S-adenosylmethionine decarboxylase is an enzyme of polyamine synthesis, and the version targeted here came from Actinomycetota. The site combined an acidic loop, a small hydrophobic patch and a neighbouring surface bearing arginines.

Target sequence: MLSHGRPPSSDTNAVYGRHLMLRLGDVENGRSLDCPEAIEQYLTGLVTGIGMRILDGPHVSTEDSDPARYGHSGVVVLYESHAAVHTYPLMRAMFLDVFSCKSFDVADVVRITAAAFGSFRIVETNVLDRGTHWSTDAESELAAWHADR

The starting binder, an antibody Fv: VH: DVQLQESGPSLVKPSQTLSLTCSVTGDSKTKRFLSWIRKFPGNRLEYMGFVSRNGRTSYNPSLKSRISITRDTSKNQYYLDLNSVTTEDTATYYCANSLLYYWGQGTLVTVSA VL: DIVLTQSPATLSVTPGNSVSLSCRASQSIYDDLHWYQQKSHESPRLLIKYADDLMSGIPSRFSGSGSGTDFTLSINSVETEDFGMYFCQQLVQMLWTFGGGTKLEIK

Predicted complex (target, then binder):
Amino acid sequence: MLSHGRPPSSDTNAVYGRHLMLRLGDVENGRSLDCPEAIEQYLTGLVTGIGMRILDGPHVSTEDSDPARYGHSGVVVLYESHAAVHTYPLMRAMFLDVFSCKSFDVADVVRITAAAFGSFRIVETNVLDRGTHWSTDAESELAAWHADR
Amino acid sequence: DVQLQESGPSLVKPSQTLSLTCSVTGDSKTKRFLSWIRKFPGNRLEYMGFVSRNGRTSYNPSLKSRISITRDTSKNQYYLDLNSVTTEDTATYYCANSLLYYWGQGTLVTVSA
Amino acid sequence: DIVLTQSPATLSVTPGNSVSLSCRASQSIYDDLHWYQQKSHESPRLLIKYADDLMSGIPSRFSGSGSGTDFTLSINSVETEDFGMYFCQQLVQMLWTFGGGTKLEIK
Repeated sequence: MLSHGRPPSSDTNAVYGRHLMLRLGDVENGRSLDCPEAIEQYLTGLVTGIGMRILDGPHVSTEDSDPARYGHSGVVVLYESHAAVHTYPLMRAMFLDVFSCKSFDVADVVRITAAAFGSFRIVETNVLDRGTHWSTDAESELAAWHADR
Repeated sequence: DVQLQESGPSLVKPSQTLSLTCSVTGDSKTKRFLSWIRKFPGNRLEYMGFVSRNGRTSYNPSLKSRISITRDTSKNQYYLDLNSVTTEDTATYYCANSLLYYWGQGTLVTVSA
Repeated sequence: DIVLTQSPATLSVTPGNSVSLSCRASQSIYDDLHWYQQKSHESPRLLIKYADDLMSGIPSRFSGSGSGTDFTLSINSVETEDFGMYFCQQLVQMLWTFGGGTKLEIK
């Protein structure tokens, strides 16, 4: 009765977090797709721009053994979980995922991504709520474990 | 720190097979794909094809019935074979790595009777 | 195939003057236009990647501009070491293709 409407995600902790997954094509800025330093700057600007705090990274690795797989992979660990990106300069494509227990606006992610990579076509968008029932009793369980020592 | 060097004969007779070697030195050389490019008299450049670390190849369609690009993983060497050559195959041949960031010195091959 | 048309074919210049070299693509290649210099008896040397990104160690008198189909390489105050061939290249589509080149020579 009282929960007729969907509660705000930050108020209920009904789920652990939200996972955004994007696949982008026809990416305009090949320079950024092919630049590890630009990818590091993008990940930093993205996660801080959506209100997250970096715990570790960004870290970027390059696969250059075959043109069909040529690209860069970046990951940043957050206090709120993670963000990761995979760029494929020869395909003008990229994958992005953001998983966070703190709410964020998908439109902000898209806008910040466009600022770094130029225009693009959004080929795939998936938004998942993860960790249903996560916040139930977690603090109580930790306190009980600590007291039982 | 990547260095590439082409080697092979400078003169090949028509109808024979042109065979060249590219030797690669430096870090991470075994992780890269390698390309062959040639420059004709008159300064036209032509991309010939590549071989990946795992031996996968892709060739310029105009050459695909005559070209073979291979590698020897134990020697960090890459090979170009071009069959049934004519005088039109006279060119300076280069190997280059990855997105053509580093090129070898080039080797001139003359096809002449 | 993506055709790259370079103009002019030959450009004569007095050292100290500035020049611009043109490369036009037969279809949009976004920013995927790369410039090489090749001096006599040398291998090609990458000057600029992605239209305007100057490679480390290349003098700042070199610059690039353009996107889509029309691209320009500029040399501000040409020096005698700059004479030679200049090629553009695209990496958007296999088969990777080169322009026909511009010869930069002393006037």

Binder residues are labelled VH or VL, and numbering runs sequentially along each chain. All structures and outcomes described here were computed predictions about the interface, and none was measured.

In the starting model, VH held the target loop from D64 to P67 and reached the patch at target Y70 and L90. VL also touched L90, and met target R31 and R92 with aspartates and tyrosines. This was the first working design, the one on which a new variant was built and against which it was judged.

With VH F33R + VL D52L, the predicted complex was far looser than the working design's. VH F33 had lain along target D64 to P67, and VL D52 had formed a salt bridge with target R31. The variant could not be placed reliably, so lost ring packing and lost charge pairing were only plausible causes.

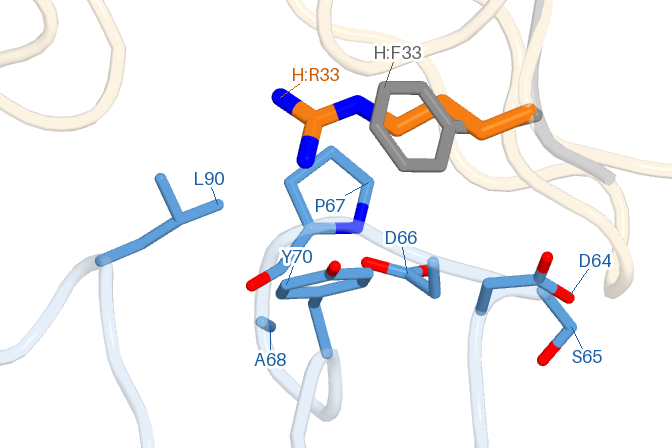
VH F33R laid onto the earlier design's pose near target D64 to A68, with the old side chain gray, the new one orange and target residues blue. Dashes in these pictures mark polar contacts in a single prediction; only those that persist from model to model count as bonds in the text.

For the VH S52R + VL Y50E variant, computed affinity declined sharply. VH S52 had hydrogen-bonded to target D66, while VL Y50 had rested against target G30, R31 and D34 and hydrogen-bonded to D34. No trustworthy pose emerged. Arginine may have crowded the loop, or glutamate may have been repelled by D34.

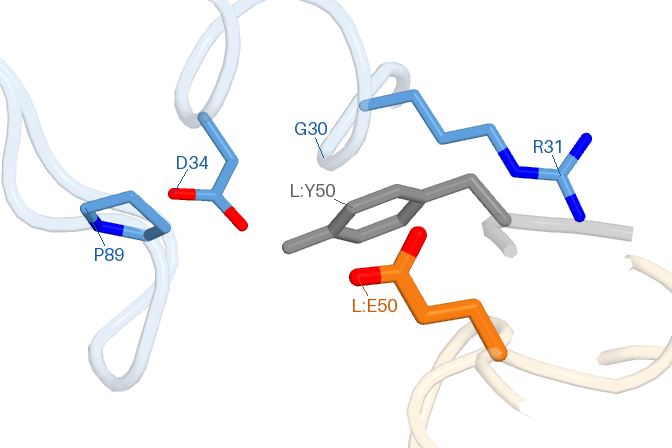
VL Y50E beside target G30, R31, D34 and P89.

Let's talk about VH F33L + VL I29Y + VL Y30W. It hurt predicted binding badly. The replacements removed the ring lying on the acidic loop and enlarged VL I29, which had grazed target R92, and VL Y30, which had leaned on it. With no dependable model of the complex, the cause stayed open.

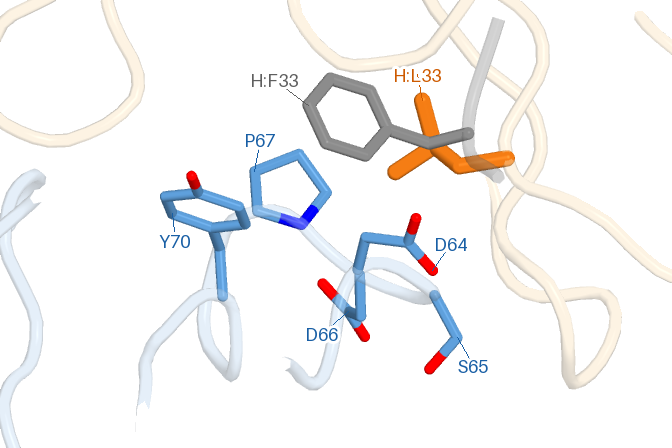
VH F33L beside target D64 to P67 and Y70.

Made in CDR-H3 and CDR-L2, VH Y101H + VL D53A strengthened modelled binding. VH Y101 had hydrogen-bonded to target D34, whereas histidine found no lasting contact. VL A53 still touched target R31 but lacked the aspartate's salt bridge. These contacts did not explain the gain, though they suggested that both polar bonds were dispensable. Both replacements entered the working design.

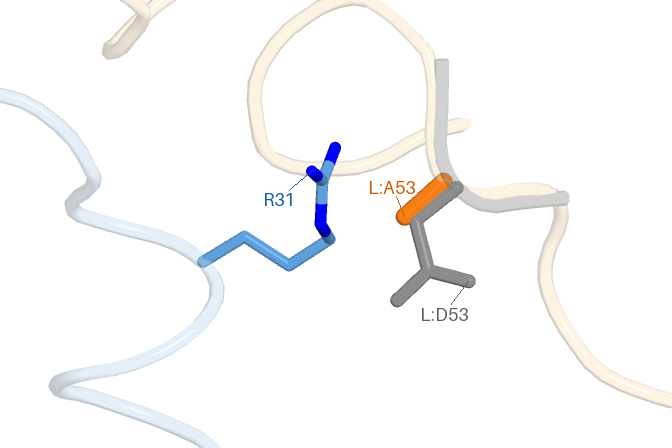
VL D53A beside target R31.

In silico, the affinity of VH R53Y + VL Y30R + VL V92E improved over the working design. VH Y53 kept the arginine's packing and backbone hydrogen bond with target S65. VL R30 lay against target R92 as the tyrosine had, despite the like charges. VL V92 had brushed target L90, and the glutamate had no consistent partner in this model.

Elsewhere, VH S98 gained a hydrogen bond to target D64 and VL K49 a salt bridge to target D34, while VL D31 lost its bond to the backbone of target R31. The benefit may therefore have been indirect, and no single replacement could claim it. All three were carried forward.

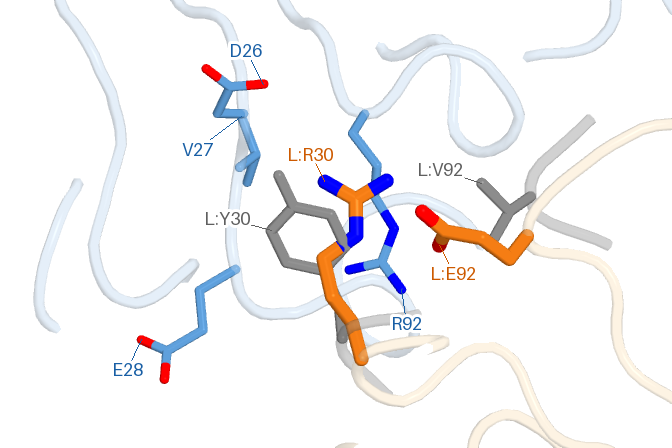
VL Y30R + VL V92E near target D26, V27, E28 and R92.

The complex bearing VL D32S was predicted to be tighter than the working design's. A salt bridge to target R92 became a hydrogen bond. Next door, VL D31 settled against target N29 and regained its bond to the R31 backbone, and VL K49 bonded to the backbone of target D34. A smaller, neutral side chain probably let the adjacent aspartate sit better. The serine was kept.

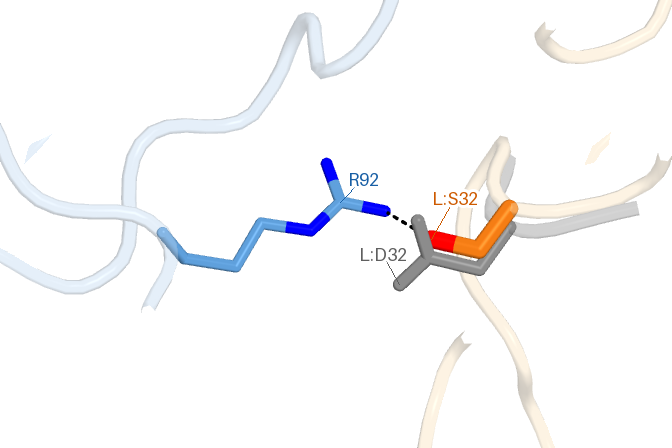
VL D32S beside target R92.

For VL S32K + VL Y50H + VL L91V, expected affinity fell steeply. VL S32 had bonded to target R92, VL Y50 had covered the target helix at G30, R31 and D34, and VL L91 had only skimmed target L90. No pose was convincing. Lysine facing an arginine, or a smaller ring on the helix, could have been responsible.

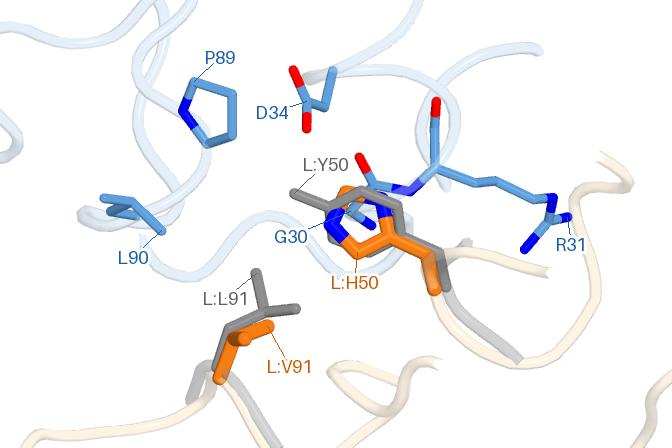
VL Y50H + VL L91V laid onto the earlier design's pose, near target G30, R31, D34, P89 and L90.

Consider VH L99Y. It greatly weakened predicted binding. Tyrosine touched target Y70 and L90 just as leucine had, while VH S52 gained a hydrogen bond to target D66 and VL D31 slipped off target N29. Such modest shifts hardly accounted for the loss. The hydrophobic patch probably suited a compact aliphatic side chain better than a long, hydroxyl-tipped ring.

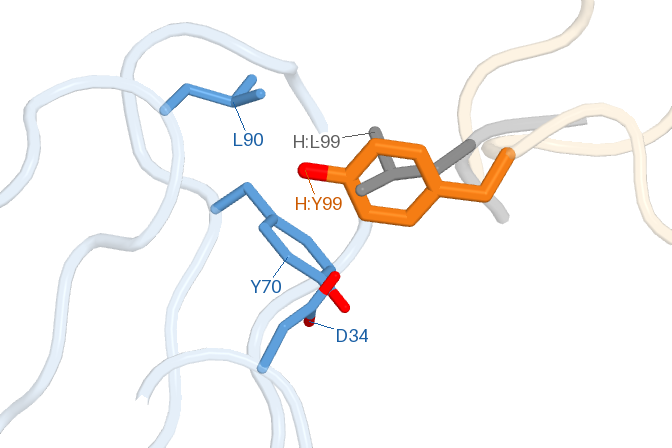
VH L99Y beside target D34, Y70 and L90.

Spread over three CDRs, VH R32N + VH Y53W + VL D31R left modelled binding much weaker. VH N32 reduced a salt bridge with target D64 to a hydrogen bond, while VH W53 preserved the contacts with target S65. VL D31 had bonded to the backbone of target G30 and R31 and paired with R92, but arginine there scarcely reached E28 and R92. Aspartate suits the exposed backbone NH groups at the start of a helix, so this charge reversal was a likely contributor, though it was not tested alone.

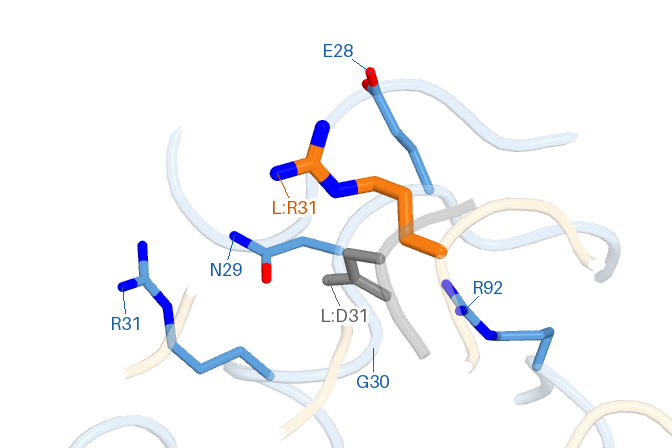
VL D31R beside target E28 to R31 and R92.

In silico, the affinity of VH F33L + VH Y53F + VH L99F dropped far below the working design's. VH L33 kept target S65 and P67 but lost D66 and the backbone bond to D64. VH F53 held its backbone bond to S65 without the packing, and VH F99 moved from target L90 toward D64 and P67 while retaining Y70. VH K31 also lost its backbone bond to S65. The grip on the loop seemed to have shifted, and new bonds from VH K29 and S52 did not compensate.

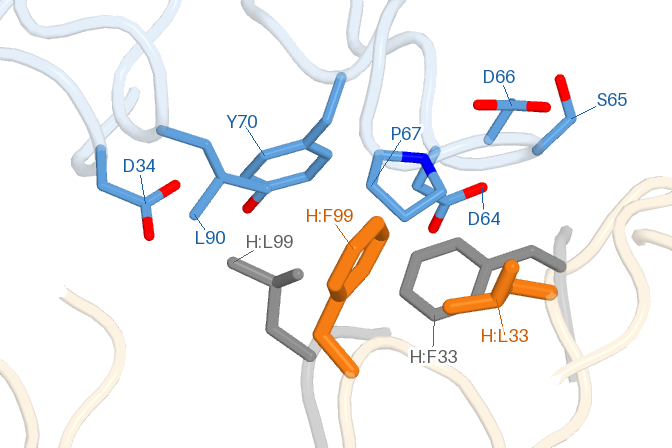
VH F33L + VH L99F among target D64 to P67, Y70 and L90.

With VH S98R + VL L91R, the predicted complex was about as tight as the working design's. VH R98 gave up the serine's hydrogen bond and merely grazed target D64, and VL R91 stayed as marginal to target L90 as the leucine had been. Other contacts faded, including VH L99 with target L90 and VL S32 with target R92. Why this cost nothing evident was unclear, and the variant was not adopted.

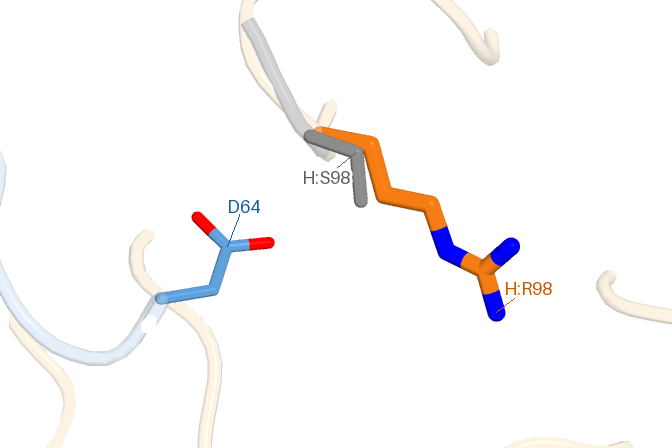
VH S98R beside target D64.

For the VH L99F + VL D52N variant, computed affinity declined. Phenylalanine kept the leucine's contacts with target Y70 and L90. VL N52 offered target R31 a hydrogen bond in place of a salt bridge, and VL K49 let go of target D34. Either extra bulk at the patch or weaker charge pairing could have explained the result.

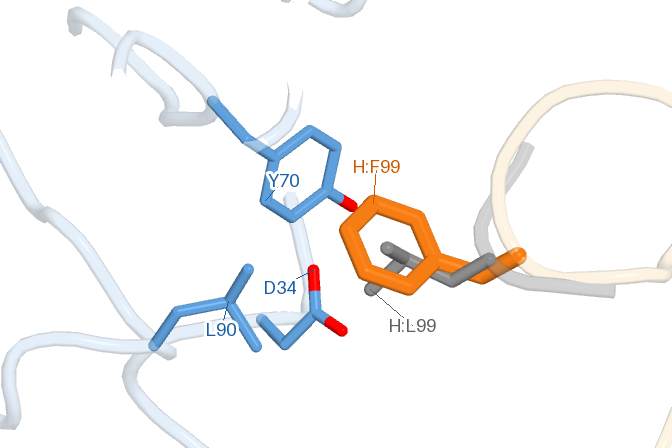
VH L99F beside target D34, Y70 and L90.

Now take VH S52T. It made no clear difference to predicted binding. Threonine sat against target D66 as serine did, suggesting room for an added methyl group but no reward for it. The working design kept its serine.

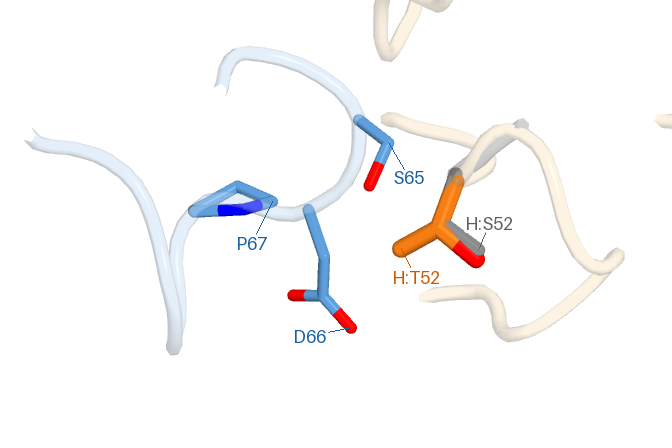
VH S52T beside target S65, D66 and P67.

In CDR-H1, VH F33L on its own weakened modelled binding severely. Leucine retained the backbone bond to target D64 and still touched S65, D66 and P67. However, VH K31 lost its backbone bond to S65, and VH S98 its hydrogen bond to D64. The broad phenylalanine ring probably seated the loop where these other residues could reach it.

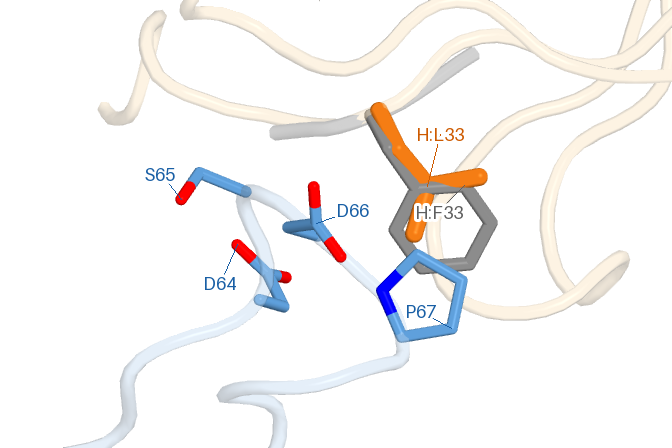
VH F33L beside target D64, S65, D66 and P67.

The best design overall carried VH R53Y + VH Y101H + VL Y30R + VL D32S + VL D53A + VL V92E. It was predicted to bind far better than the start, with a confidently modelled interface in which VL E92 also formed a salt bridge with target R92.

Final sequence: VH: DVQLQESGPSLVKPSQTLSLTCSVTGDSKTKRFLSWIRKFPGNRLEYMGFVSYNGRTSYNPSLKSRISITRDTSKNQYYLDLNSVTTEDTATYYCANSLLHYWGQGTLVTVSA VL: DIVLTQSPATLSVTPGNSVSLSCRASQSIRDSLHWYQQKSHESPRLLIKYADALMSGIPSRFSGSGSGTDFTLSINSVETEDFGMYFCQQLEQMLWTFGGGTKLEIK

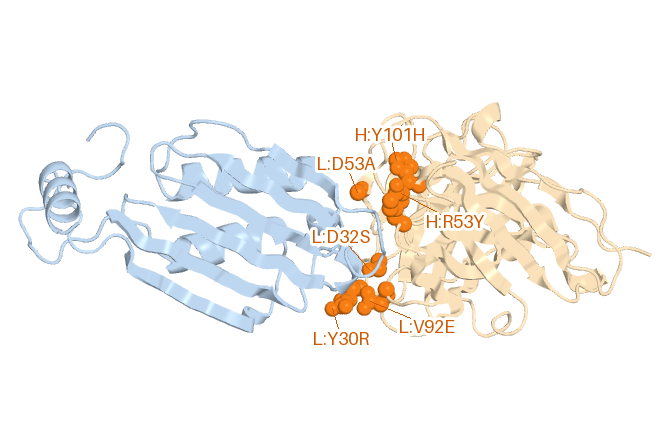
The whole final complex, with the target pale blue, the binder pale orange and side chains that differ from the start as orange spheres.

On the target's acidic loop, the predictions favored phenylalanine at VH 33, supported by arginines at VH 32 and 56 pairing with target D64 and D66. Backbone hydrogen bonds from VH 31, 33 and 53 completed that grip, and either serine or threonine suited VH 52. At target Y70 and L90, they favored leucine at VH 99, with VL W96 also covering L90.

Around the target's helix and arginines, the favored arrangement had aspartates at VL 31 and 52, tyrosine at VL 50 and lysine at VL 49 facing target D34. Neutral serine at VL 32 outdid aspartate, so a salt bridge was not always the better contact. The clearest things to avoid were leucine at VH 33 and tyrosine at VH 99, each costly alone. On the weaker evidence of combined replacements, the predictions also argued against phenylalanine at VH 99, positive charge at VL 31 or 32, and giving up VL Y50 or VL D52.